Side-chain choices in a nanobody against a Sphingomonas gei DUF1488 protein

Target, a DUF1488 family protein from Sphingomonas gei (possibly one domain of it): MTADQLEIDTRSVFDNIDARQVEFEAEVDGDDYQFAVQYSVLEALTGEAPDGDAEIKFNQMIDAVKDASLAALSRDSDREIIVVSENDLDQ

Starting binder, a 118-residue nanobody: QVQLQESGGGLVQAGGSLRLSCAASAALDDFRVVGWYRQAPGKERAAAAAARRGGGTQAADSVKGRFTISRDNAKNTVYLQMNSLKPEDTAVYYCAAIRVNSVGDVYWGQGTQVTVSS

Folding the sequences together gives this model.
């Protein structure tokens, strides 16, 4: 998986407060995938845990979120939902 | 392009109340989220409260029970009702919004100063 671009379906973006993650669908190399970006990723990127503002943080850090999502996909593309965690951030 | 204009800031005594307004240049239903951030002197900008398009609202733990966010669709305006104000609520308050059909764009207002004196 060497795609440079993750094409987010903008209408799919959903802040799942109960699961503490922002969910979205995106196309990578012509295939559709479901992603879940954990709040801990947004906290690592912005310095503060989401508290009613997870979508704002998601949008503010969208380039880093996309990079981490591609890393998560490359790590384990067999999952029904690709979970993006702090381990997928480039440090 | 969306413009957000905050108003209603000012000086208020501890224990008092203040209502901030965020007027948007687009219909409120065009936004997935509209929220209020605040930045106290020497601190990072932190969330205060947010309203989602479906009607859900959330307030930060530090202001829960004291701050209430609401909206008036006819005026394209989101409000922050701040009650039981404390000196630690002193900050510049910013309105921020995300459009329903966009990713990566966050719109910010210019900020309005709230000062709570003891």
């Amino acid at each position: 998986m060497t795609a440079d671009q993750l094409e987010i379906d903008t209408r799919s973006v959903f802040d799942n407060i109960d699961a503490r993650q922002v969910e979205f669908e995106a196309e990578v190399d012509g295939d559709d995938y479901q992603f879940a970006v954990q709040y801990s990723v947004l906290e690592a990127l912005t310095g503060e845990a989401p508290d009613g503002d997870a979508e704002i943080k998601f949008n503010q850090m969208i380039d880093a979120v996309k990079d981490a999502s591609l890393a998560a996909l490359s790590r384990d593309s067999d999952r029904e939902i690709i979970v993006v965690s702090e381990n997928d951030l480039d440090q | 392009q969306v413009q957000l204009q905050e108003s209603g800031g000012g000086l208020v005594q501890a224990g008092g109340s203040l209502r901030l307004s965020c007027a948007a240049s687009a219909a409120l239903d065009d936004f997935r989220v509209v929220g209020w951030y605040r930045q106290a002197p020497g601190k990072e900008r932190a969330a205060a409260a947010a309203a989602r398009r479906g009607g859900g609202t959330q307030a930060a733990d530090s202001v829960k029970g004291r701050f209430t966010i609401s909206r008036d669709n006819a005026k394209n305006t989101v409000y922050l009702q701040m009650n039981s104000l404390k000196p630690e609520d002193t900050a510049v308050y910013y309105c921020a919004a995300i459009r329903v059909n966009s990713v990566g764009d966050v719109y910010w207002g210019q900020g309005t100063q709230v000062t709570v004196s003891s």

The site centers on the target's helical residues Glu55, Ile56, Asn59, Gln60 and Ile62 and the preceding loop of Asp51, Gly52 and Asp53, with Ile8 and Thr10 alongside. The binder meets this partly acidic, partly hydrophobic surface with all three CDRs and some framework, including Tyr37, which hydrogen-bonds to target Asp53. Numbering runs sequentially along each chain, without an antibody scheme. All structures and statements about binding here come from computation, not experiment. Each variant is made from the best design so far and compared with it.

The first variant is p.Val33Arg, in CDR1, where the binder's valine rests against target Glu55 and Ile56. It is predicted to be severely damaging, and no reliable binding arrangement emerges. Arginine might seem suited to an acidic neighborhood, but its long, charged side chain probably fits poorly beside the hydrophobic Ile56.

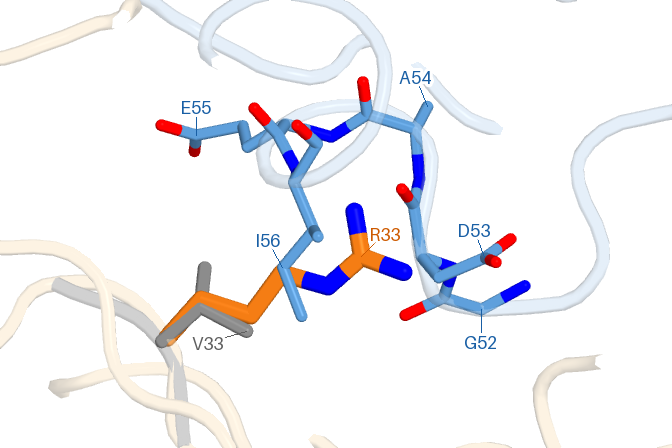
Binder p.Val33Arg overlaid on the earlier pose near target Glu55 and Ile56, with the old side chain gray, the new one orange and target residues blue. These views use one predicted model apiece and draw its polar contacts as dashes; the discussion ignores those that don't recur across predictions.

In CDR3, p.Gly104Ile replaces a glycine whose backbone hydrogen-bonds to target Asn59. This is computed to be highly unfavorable, leaving the binder's placement uncertain. A branched side chain may crowd the helix or prevent the backbone shape that makes the bond possible.

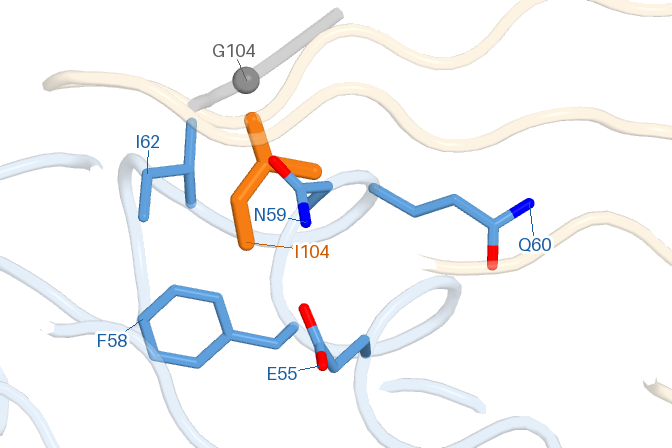
Binder p.Gly104Ile overlaid on the earlier pose near target Phe58, Asn59 and Ile62.

Nearby, p.Ser102Gly removes a CDR3 side chain that only grazes target Thr10 and Asn59. The substitution is predicted to be very harmful, with no dependable model of the complex. Such faint contacts do not explain the loss, although glycine could make the loop too flexible.

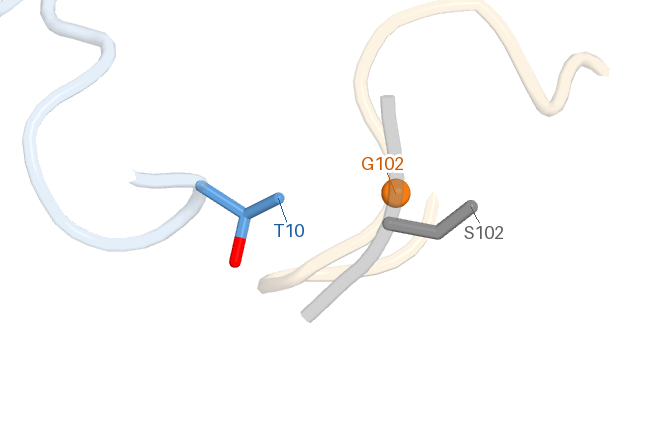
Binder p.Ser102Gly overlaid on the earlier pose beside target Thr10.

With p.Ser102Gln, the same lightly touching serine becomes a longer polar residue. This is predicted to be tolerated, with no clear gain, and the starting design stays. Glutamine also just brushes target Thr10 and Asn59, while binder Val106 adds contact with target Ile56. The position may need a side chain more for loop shape than for touching the target.

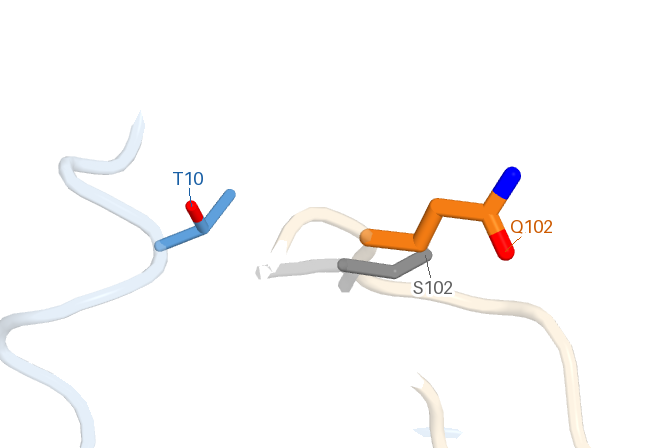
Binder p.Ser102Gln beside target Thr10.

Two substitutions come together in p.Arg32Lys/p.Ala50Gln. The binder's Arg32, in CDR1, lies against target Glu55 and forms a salt bridge with it, while Ala50, in CDR2, scarcely reaches target Gly52. The pair is predicted to be strongly advantageous and becomes the best design so far. Lys32 keeps both interactions with Glu55 and adds a hydrogen bond to the backbone of target Val13, and Gln50 settles against target Gly52 and Asp53. Binder Val33 loses contact with Glu55, and binder Asp61 loses a backbone hydrogen bond to target Asp51. The new contacts plausibly outweigh these losses, but this variant cannot divide the credit between its substitutions.

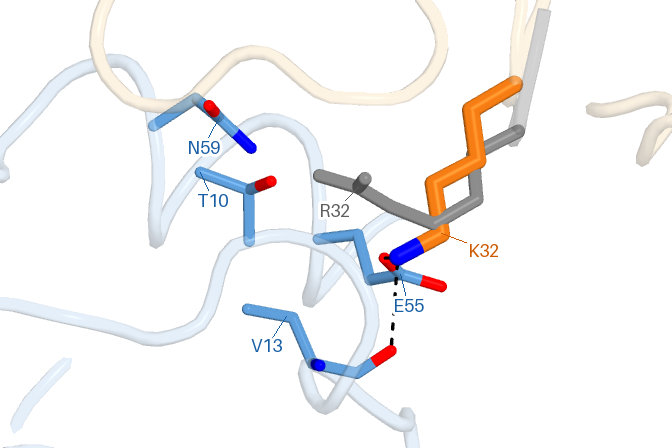
Binder p.Arg32Lys among target Thr10, Val13, Glu55 and Asn59.

On that background, p.Val33Tyr/p.Gln50Tyr puts aromatic rings in place of the valine touching target Ile56 and the glutamine touching target Gly52 and Asp53. The combination is computed to be very unfavorable. Tyr33 contacts target Glu55 instead of Ile56, and Tyr50 only skims target Asp51. Binder Lys32 stops packing against Glu55, and binder Gln58 against Gly52. The rings seem too bulky to preserve the fit, though either could be responsible.

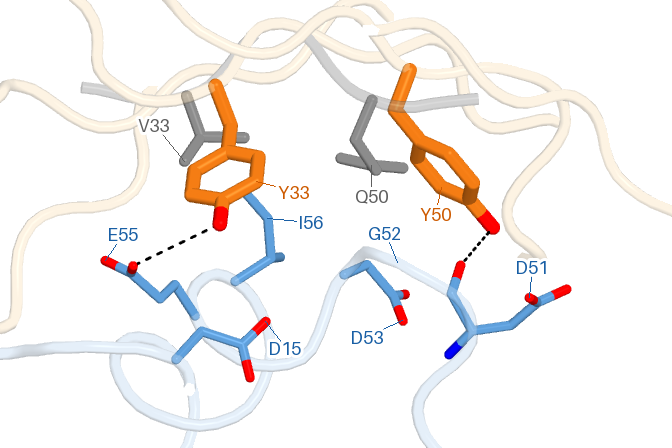
Binder p.Val33Tyr/p.Gln50Tyr near target Asp51, Gly52, Asp53, Glu55 and Ile56.

The substitution p.Ile98Arg alters a CDR3 residue that lies across target Glu55, Ile56 and Asn59. It is predicted to be badly damaging, and the binder finds no convincing position. Isoleucine probably supplies a compact hydrophobic surface against the helix, which a flexible, charged arginine cannot replace even with a glutamate close by.

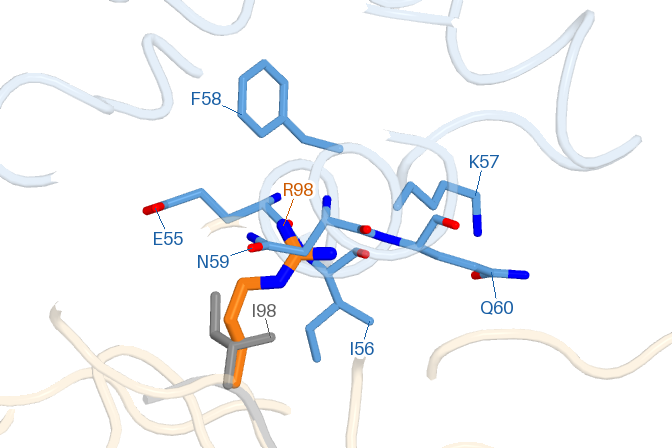
Binder p.Ile98Arg overlaid on the earlier pose near target Glu55, Ile56 and Asn59.

At the end of CDR1, p.Gly35Val adds a side chain where glycine makes no consistent contact with the target. This is predicted to be helpful and is carried forward alongside Lys32 and Gln50. Val35 sits against target Asp53 and Ile56, apparently filling spare room with a small hydrophobic group. Binder Gln50 loses contact with Asp53 and binder Gln58 with target Gly52. Binder Asp61 is also no longer close to target Asp51, which may ease repulsion between the two acids.

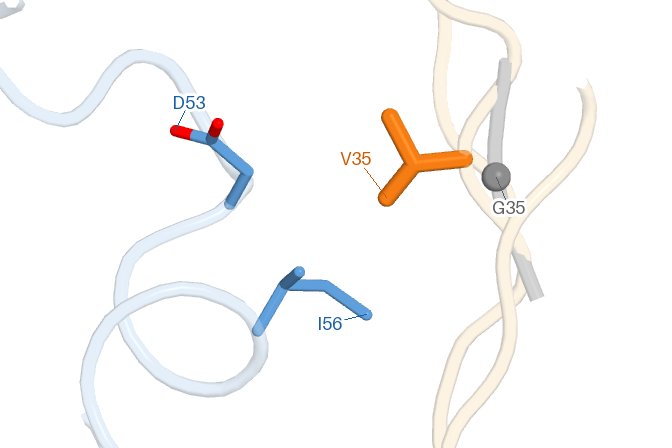
Binder p.Gly35Val beside target Asp53 and Ile56.

Next, p.Lys32Arg restores the original residue where the binder's lysine bonds to the backbone of target Val13 and both packs and pairs with target Glu55. The reversal is computed to be strongly unfavorable. Arginine keeps the salt bridge but loses the packing and the hydrogen bond. Positive charge alone therefore seems insufficient: lysine's compact amino group may reach both partners where arginine's broad, flat tip cannot. This also suggests that Lys32 contributed to the earlier paired gain.

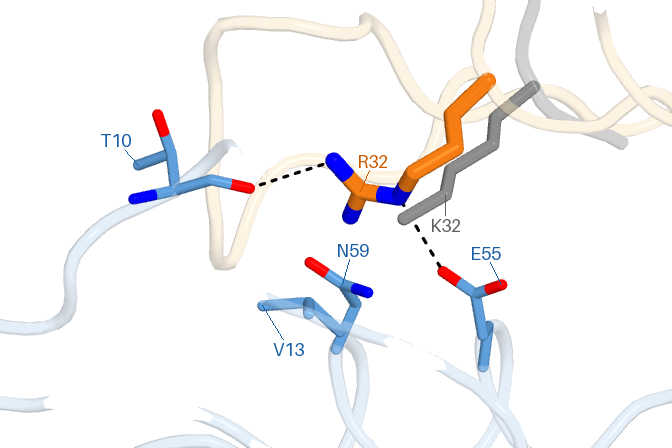
Binder p.Lys32Arg among target Thr10, Val13, Glu55 and Asn59.

The variant p.Val33Ser makes the binder's contact with target Ile56 smaller and polar. It is predicted to be highly harmful, and no trustworthy complex results. Together with the arginine result, this suggests that avoiding bulk is not enough and that valine's hydrophobic, branched shape matters, whether for touching Ile56 or for supporting CDR1.

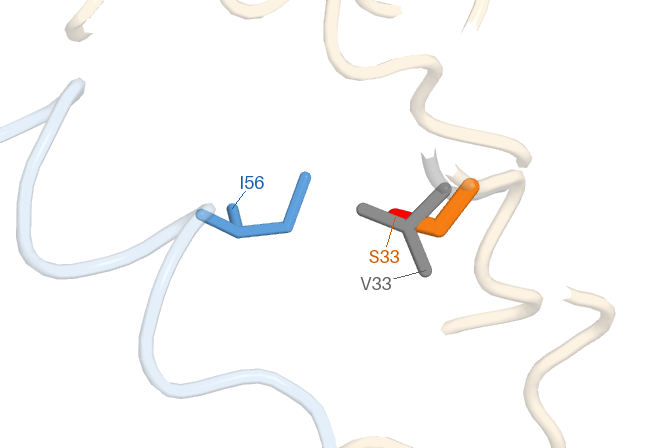
Binder p.Val33Ser overlaid on the earlier pose beside target Ile56.

In p.Val33Trp/p.Gln58Arg, the valine on target Ile56 changes along with a CDR2 glutamine that now makes only glancing contact with target Asp51 and Gly52. The pair is predicted to be severely damaging, with the binding arrangement unresolved. An oversized tryptophan would be consistent with the other results at position 33, but the effect of Arg58 cannot be separated from it.

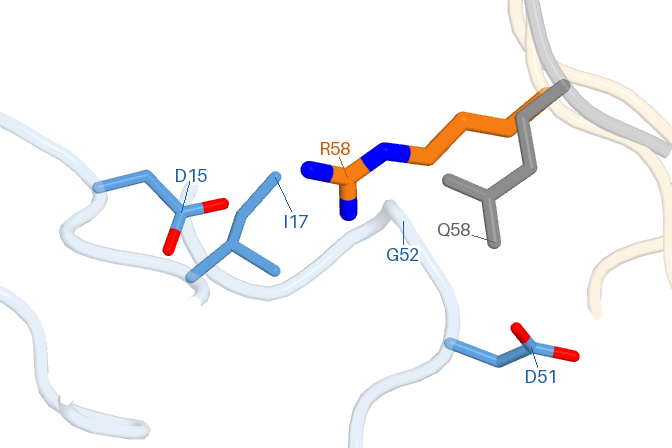
Binder p.Gln58Arg overlaid on the earlier pose near target Asp15, Ile17, Asp51 and Gly52.

At the base of CDR3, p.Ala97Val enlarges an alanine at the fringe of contact with target Ile56. This is computed to be highly unfavorable and gives no credible placement of the binder. The contacts offer little explanation. Valine may crowd neighboring binder residues, including the Val35 that already lies against Ile56.

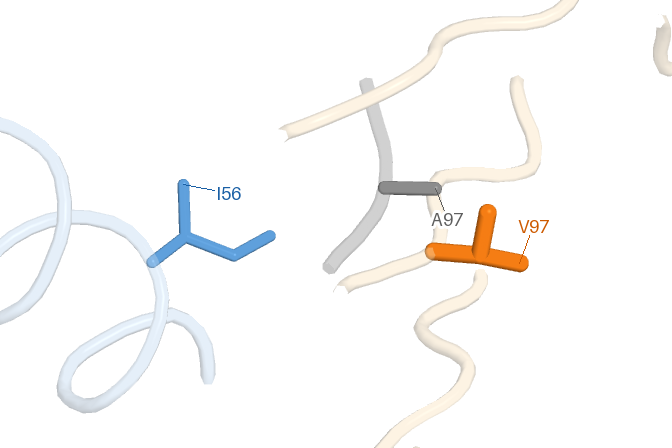
Binder p.Ala97Val beside target Ile56.

Back in CDR2, p.Gln50Ser shortens the side chain resting on target Gly52. The substitution is predicted to be advantageous, so the best design so far now carries Lys32, Val35 and Ser50. Serine keeps the contact and adds a hydrogen bond to the Gly52 backbone. Glycine leaves its backbone accessible, and a short hydroxyl-bearing side chain probably meets it more readily than a long glutamine does.

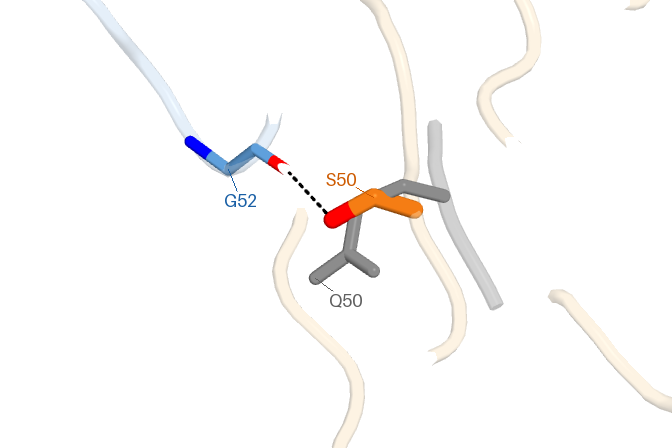
Binder p.Gln50Ser beside target Gly52.

The variant p.Ser102Asp places an acid at the CDR3 serine that lightly touches target Thr10 and Asn59. It is predicted to be harmless but brings no clear benefit, so serine stays. The backbones of binder Asp102 and Asp105 now hydrogen-bond to Asn59, while binder Gly104 gives up its bond, and binder Asn101 contacts target Arg11. The loop appears to exchange one set of interactions for another of similar value.

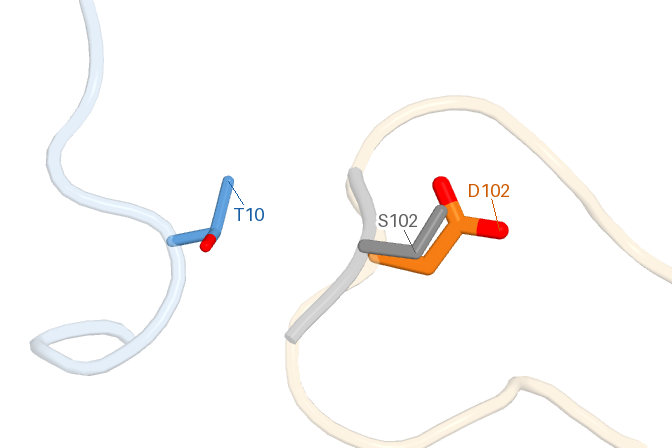
Binder p.Ser102Asp beside target Thr10.

With p.Arg52Tyr, an aromatic ring replaces a CDR2 arginine that hardly reaches target Asp15. This is predicted to be tolerated, leaving the best design so far unchanged. Tyrosine makes only marginal contact with target Ile17 and Gly52. Elsewhere, binder Gln58 gains a hydrogen bond to target Asp51 and binder Asn101 meets target Arg11, without evident benefit. Position 52 of the binder is probably too peripheral for this exchange to matter.

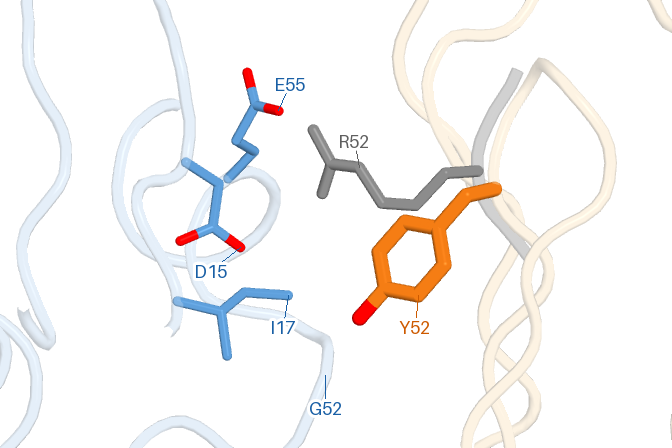
Binder p.Arg52Tyr near target Asp15, Ile17, Gly52 and Glu55.

The pair p.Val35Ser/p.Val103Tyr replaces the CDR1 valine on target Asp53 and Ile56 and the CDR3 valine on target Ile8, Thr10 and Ile62. It is computed to be unfavorable. Tyr103 keeps the valine's partners and adds packing and a hydrogen bond with target Lys66, but Ser35 retains only faint contact with Asp53 and Ile56. Binder Ala47 trades its contact with Asp53 for a backbone hydrogen bond to target Glu48. Weaker packing at position 35 is a plausible cause, given the earlier gain from valine, although neither substitution is tested alone.

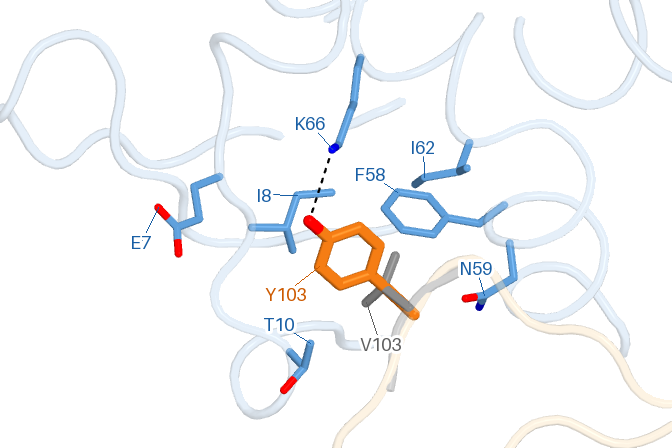
Binder p.Val103Tyr near target Ile8, Thr10, Ile62 and Lys66.

The best design overall is p.Arg32Lys/p.Gly35Val/p.Ala50Ser relative to the start. It has a confidently modeled interface and is predicted to bind far better than the starting nanobody.

Final binder: QVQLQESGGGLVQAGGSLRLSCAASAALDDFKVVVWYRQAPGKERAAAASARRGGGTQAADSVKGRFTISRDNAKNTVYLQMNSLKPEDTAVYYCAAIRVNSVGDVYWGQGTQVTVSS

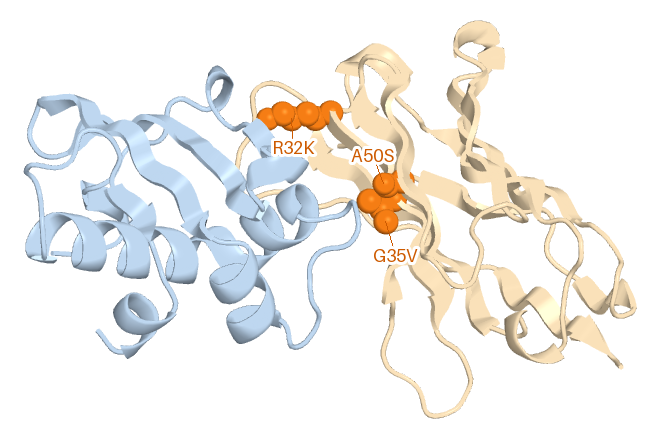
The whole final complex, with the target pale blue, the binder pale orange and side chains that differ from the start as orange spheres.

For this target, the predictions favor compact hydrophobic side chains around Ile56 and well-placed polar groups at the edges. Binder Val35, Tyr37, Ile98 and Val106 cover Ile56, and binder Val103 covers target Ile8, Thr10 and Ile62. On the polar side, they favor lysine at binder position 32 to link target Glu55 with the Val13 backbone, and serine at 50 to meet the target Gly52 backbone. The hydrogen bonds from binder Tyr37 to target Asp53 and from binder Gly104 to target Asn59 persist from start to finish.

The predictions also favor keeping binder Val33, Ala97 and Gly104, even though the first two are not among the main final contacts. Binder position 52 accepts tyrosine, and 102 accepts glutamine or aspartate but not glycine. They argue against arginine at binder positions 32, 33 and 98, however inviting the target's acids look, against serine at 33, and against extra bulk at 97 or 104. With less certainty, since these changes came in pairs, they also discourage aromatic rings at 33 and 50 and serine at 35.